Interface mutants of a minibinder against a Mesorhizobium DUF982 domain-containing protein

Target, the DUF982 domain-containing protein from Mesorhizobium: MEGDAFRQPVFVGENGYIQKIDCVMDAIEFLEEWPVEKRGLLHAAACEACYSAYDGRKPVEAAHKAFTTWARKIGVIEDVPTAPPWMTGPKISNADLL

Starting binder: SQNFSDDEIDLIGYVMYDLFRDYSDDKELWEKIKKMSAKEVKEKYRDKLLEVFEKRYADYRKRRQ

The two are predicted to dock like this:
């Protein structure tokens, strides 16, 4: 877990939900929840970069770039200026907003 | 749906050589692919690349089960 944290989180979301992707496992879970019928070659490549980083075969930075590249292509990237900064600050998550 | 930017092709190329090396049964194809750009491989061997990705996915799903 310590070795797979991203240097910068990636924020993704739809329909007003913003999800913080903080590490390689978060990215893997998001990729694996993506609908099978919408997957393609870029999704597959992002998965492999993330799997390789999780296994220690490639750098975590490569998984971050791969996930970001895929997420931008499919349009789920949330830009920080789109959300108020205090809503995306440290330790802000659905659990923290109970 | 088949159009990729340069960054996206770079991503595909970054991972595909290891996948062909590790999950392809065809060593002669691997020797050819080692000498090709990612763009050329994507264009010429798209179906084979997808087959190799699917083998990798199946392997990973079984471990996570």
């Amino acid at each position: 877990m310590e070795g797979d944290a991203f240097r910068q989180p990636v924020f993704v979301g739809e329909n007003g939900y913003i999800q913080k992707i903080d590490c390689v496992m978060d990215a893997i879970e998001f990729l694996e929840e993506w609908p099978v019928e919408k997957r393609g070659l870029l999704h597959a490549a992002a998965c492999e970069a993330c799997y390789s980083a999780y296994d220690g075969r490639k750098p975590v930075e490569a998984a971050h770039k791969a996930f970001t590249t895929w997420a931008r292509k499919i349009g789920v990237i949330e830009d920080v200026p789109t959300a108020p900064p205090w809503m995306t600050g440290p330790k802000i998550s659905n659990a923290d907003l109970l | 749906s088949q159009n990729f930017s340069d960054d996206e092709i770079d991503l595909i190329g970054y991972v595909m050589y290891d996948l062909f090396r590790d999950y392809s049964d065809d060593k002669e194809l691997w020797e050819k692919i080692k000498k090709m750009s990612a763009k050329e491989v994507k264009e010429k061997y798209r179906d084979k690349l997808l087959e190799v990705f699917e083998k990798r996915y199946a392997d990973y799903r079984k471990r996570r089960q």

All structures and binding outcomes described here are computational predictions, not measurements.

1. F53W scores far below the starting binder, which serves as the parent. Binder F53, in helix 3, rests against target L41, A44 and A45, whereas the tryptophan mutant cannot be placed reliably. The larger indole ring is probably too bulky for this hydrophobic patch.

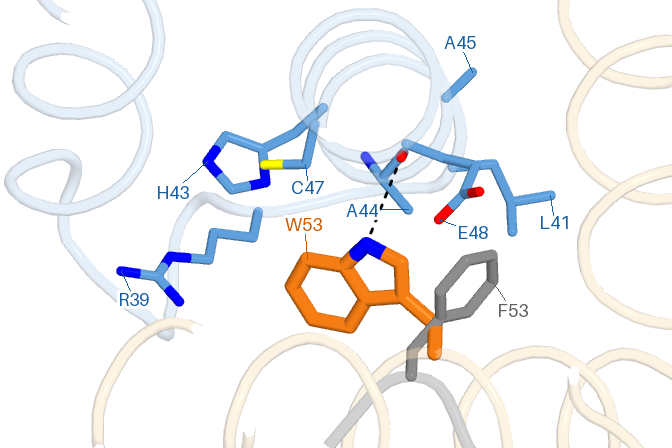
F53W, with the old side chain in gray, the new one in orange and target residues, including L41, A44 and A45, in blue. The close-ups each come from a single predicted structure, whose polar contacts are dashed; the discussion ignores those that don't recur across predictions.

2. F53L reduces predicted binding and is not kept. Leucine replaces the ring facing target L41, A44 and A45 with a smaller aliphatic group. The mutant has no dependable binding geometry, so the loss in this parent cannot be traced to particular contacts.

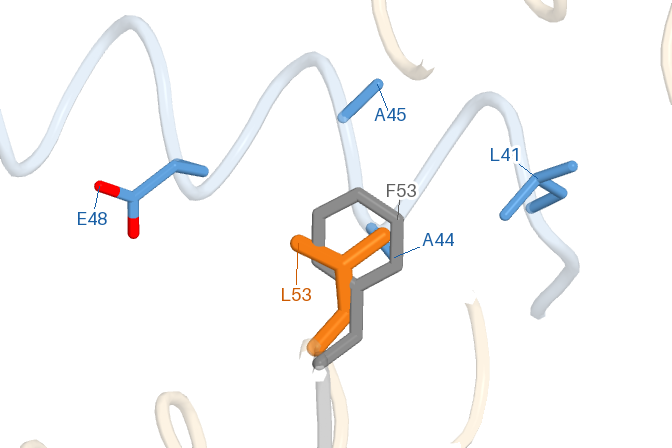
F53L overlaid on the parent's pose, beside target L41, A44, A45 and E48.

3. R56I is predicted to destabilize the complex. Binder R56 lies against target E48 and Y51 and forms salt bridges with E48 and D55. The mutant's placement is uncertain, but losing these charge pairs plausibly outweighs any relief of repulsion from target R57. Arginine stays.

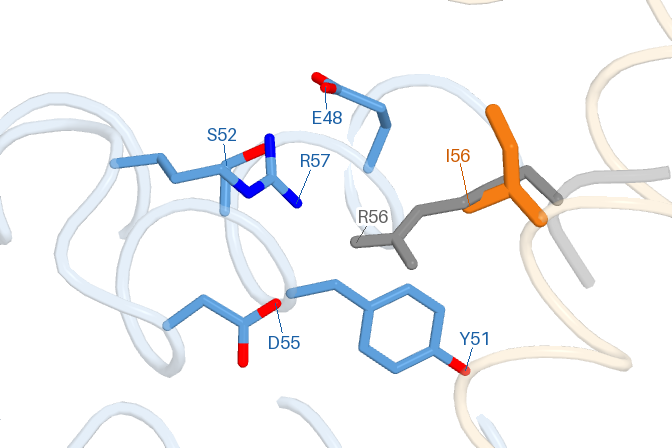
R56I near target E48, Y51, D55 and R57.

4. L11V scores far above the parent and replaces it. In binder helix 1, valine keeps leucine's contacts with target L42, A66 and T69 but gives up A45, which binder I12 now reaches. Binder Y57 also gains a hydrogen bond to target R39. The shorter side chain may let the helix seat more snugly.

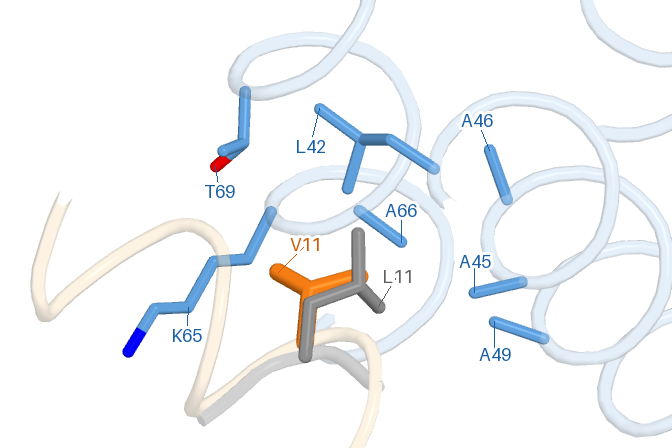
L11V among target L42, A45, A66 and T69.

5. L19H has a strongly negative predicted effect and is rejected. Leucine leans on target E48, which histidine only grazes. Binder I12, L49 and R56 also lose their packing against target A45, L41 and E48, respectively, suggesting that the polar ring disturbs the fit of both contacting helices.

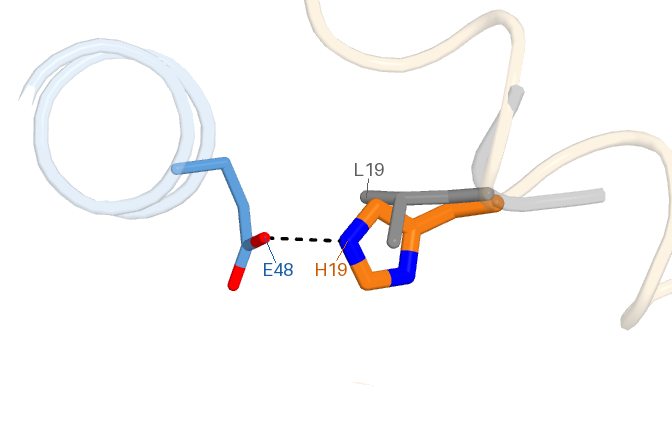
L19H beside target E48.

6. F4V leaves predicted binding essentially unchanged, and the parent stands. Binder F4 reaches from a loop to target L41 and K73, while valine finds no lasting partner. Packing of binder E8 on target T69 and binder I12 on target A45 also lapses. These contacts appear dispensable here.

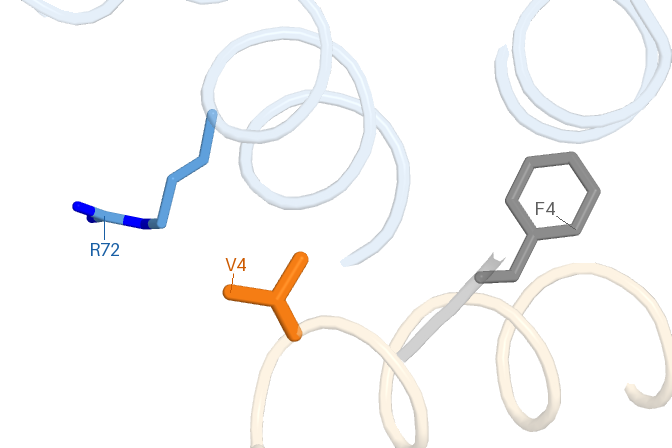
F4V near target R72, with the parent binder overlaid on the new pose.

7. With L50V, the modelled interface deteriorates sharply. Binder L50 touches target L41, but valine makes no persistent contact, and binder I12 and R56 stop packing against target A45 and E48, respectively. Leucine, which is retained, probably supplies the length needed to cover target L41.

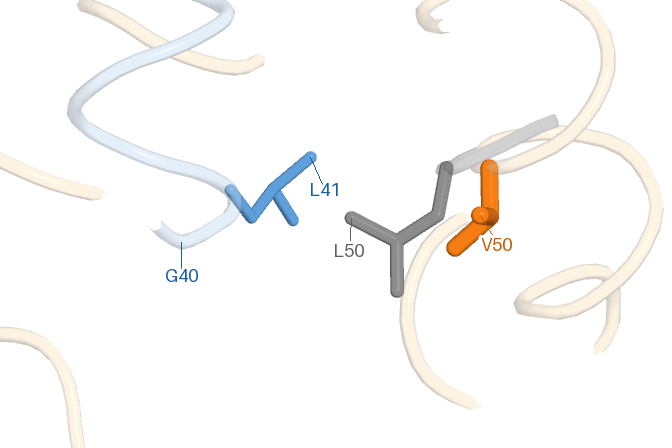
L50V beside target G40 and L41.

8. Y60L scores below the parent and is dropped. Binder Y60 lies against target Y51 and hydrogen bonds to its backbone and to D55. Leucine preserves only the packing, so the missing hydroxyl is a likely cause. Binder Y57 gains contact with target C47, but binder R61 approaches the similarly charged target R39.

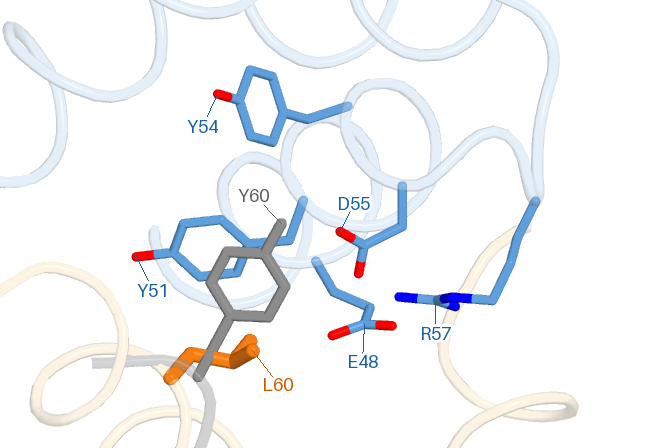
Y60L near target E48, Y51, D55 and R57.

9. F53Y reduces predicted binding, leaving the parent in place. Tyrosine keeps contact with target A44 but trades L41 and A45 for C47. Binder F4 leaves target L41, and binder Y57 loses its hydrogen bond to target R39. The added hydroxyl may push the ring off its hydrophobic seat.

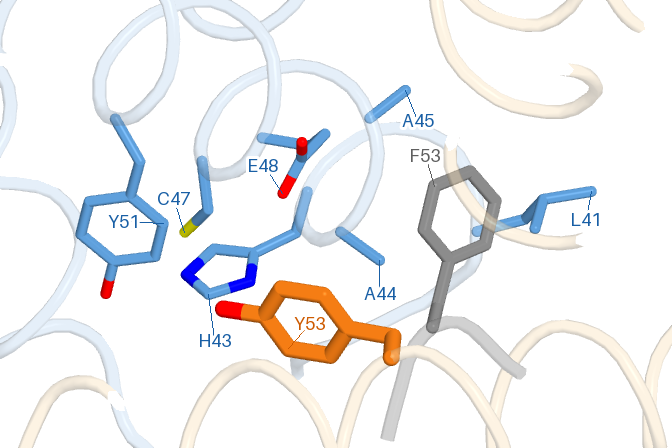
F53Y among target L41, A44, A45 and C47.

10. The predicted effect of F53M is negative, and the swap is not adopted. Methionine meets target L41, A44 and A45 just as phenylalanine does, so the local contacts do not explain the decline. Loss of the hydrogen bond between binder Y60 and target D55 may contribute.

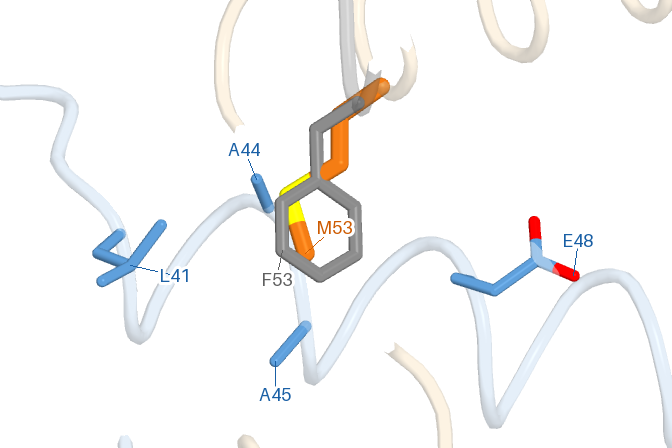
F53M beside target L41, A44, A45 and E48.

11. L19V is predicted to stabilize the complex greatly, making L11V+L19V the parent. Valine, like leucine, rests on target E48. Binder R61 gains a salt bridge to target E32, while the hydrogen bond from binder Y57 to target R39 disappears. A compact nonpolar residue may ease the overall fit, though the unchanged local contact leaves the cause unclear.

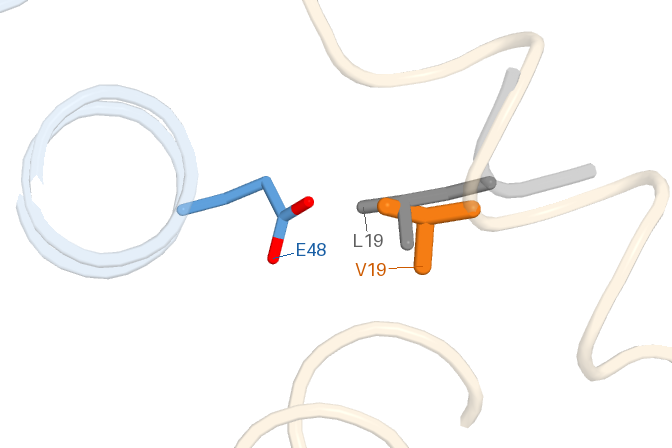
L19V beside target E48.

12. Q2N scores about level with the parent and is not carried forward. Neither glutamine nor asparagine engages the target consistently from this binder loop position, so shortening the amide side chain presumably matters little.

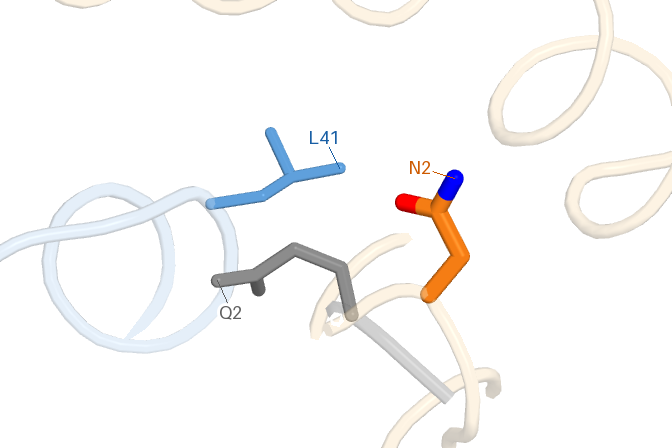
Q2N shown with target L41.

13. Y14A has a roughly neutral predicted effect, and tyrosine stays. The ring's packing against target K58 and A62 gives way to a backbone hydrogen bond with K58. Binder D18 loses its salt bridge to target K58 and binder F53 its contact with target E48, while binder Y57 again bonds to target R39. The gains and losses may offset each other.

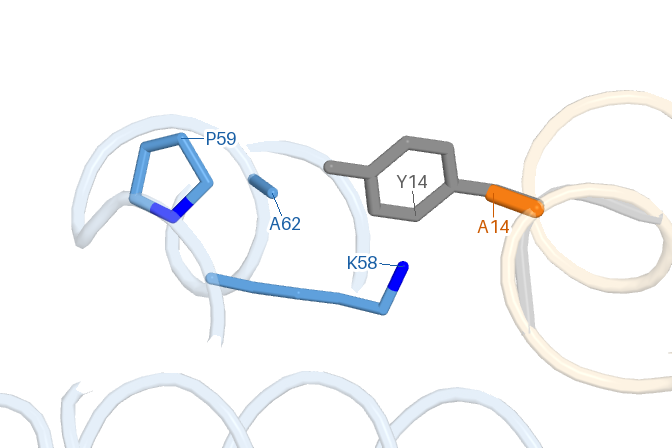
Y14A near target K58, P59 and A62.

14. V15F greatly reduces predicted binding and is discarded. Binder V15 nestles among target A45, E48, A49 and K58. Phenylalanine loses the A45 contact and the binder shifts, separating its I12, D18 and V19 from target A45, K58 and E48, respectively. New contacts from binder D10 and V11 to target K65, and from binder E54 to target L41, do not compensate. The ring seems too large for the site.

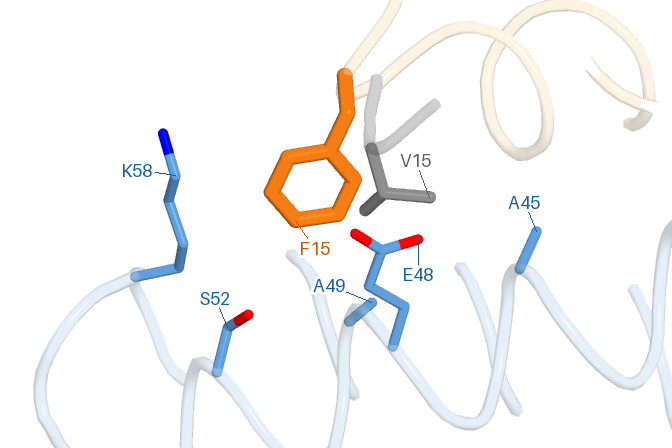
V15F among target A45, E48, A49 and K58.

15. K42R scores below the parent, so lysine remains. Both residues are positively charged and touch target L41 from binder helix 3, offering no local explanation. The salt bridge between binder R61 and target E32 is lost, which may account for some of the decline.

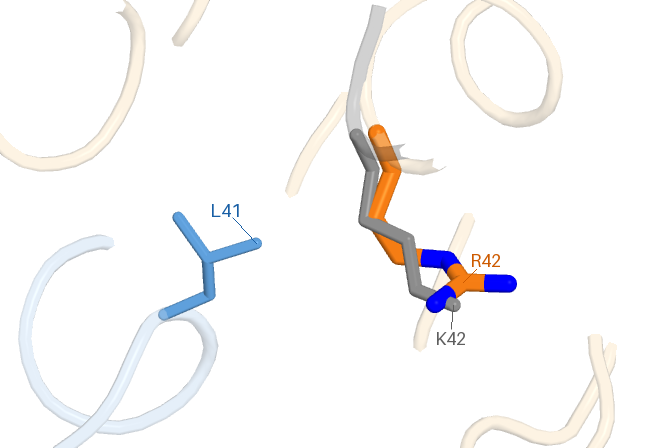
K42R beside target L41.

16. With F53L on the L11V+L19V parent, the modelled interface improves, and the swap is kept. Leucine holds on to target A44 and E48 but releases L41 and A45, and binder I12 also leaves target A45. In return, binder Y57 reaches target C47, and binder Y60 gains packing and a hydrogen bond with target E48. Since the same swap is unfavorable in the starting binder, the valines probably allow an arrangement in which a smaller residue helps the later turns of helix 3 engage.

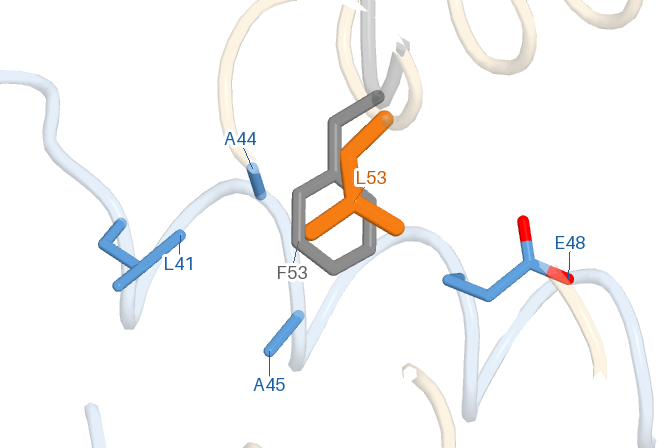
F53L beside target L41, A44, A45 and E48.

The best design, L11V+L19V+F53L, scores far above the start and has a confidently predicted interface: SQNFSDDEIDVIGYVMYDVFRDYSDDKELWEKIKKMSAKEVKEKYRDKLLEVLEKRYADYRKRRQ

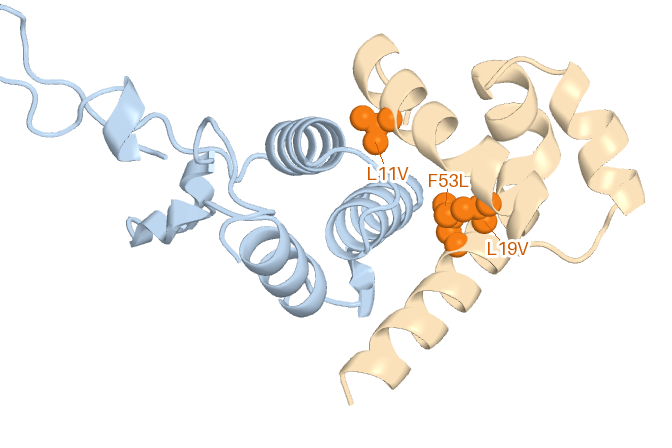
The final complex, with the target in pale blue, the binder in pale orange and the side chains changed by L11V+L19V+F53L as orange spheres.

The predictions favor a binder that lays compact hydrophobic side chains along the target's helical surface. In binder helix 1, this means valine at 11 against target L42, A66 and T69, at 15 against A45, E48 and A49, and at 19 against E48. In helix 3, leucine at 50 provides the reach to target L41. Binder position 53 depends on context: phenylalanine is preferred over leucine in the starting binder, but leucine is preferred once 11 and 19 are valine.

Around this core, the predictions favor polar partners for the target's acidic residues, notably arginine at binder 56 and tyrosine at 60 near target E48 and D55. Binder positions 2, 4 and 14 tolerate the smaller residues tried. The swaps to avoid are those predicted to weaken binding: phenylalanine at 15, histidine at 19, arginine at 42, valine at 50, tryptophan, tyrosine or methionine at 53, and aliphatic replacements that remove the charge at 56 or the hydrogen bonding at 60.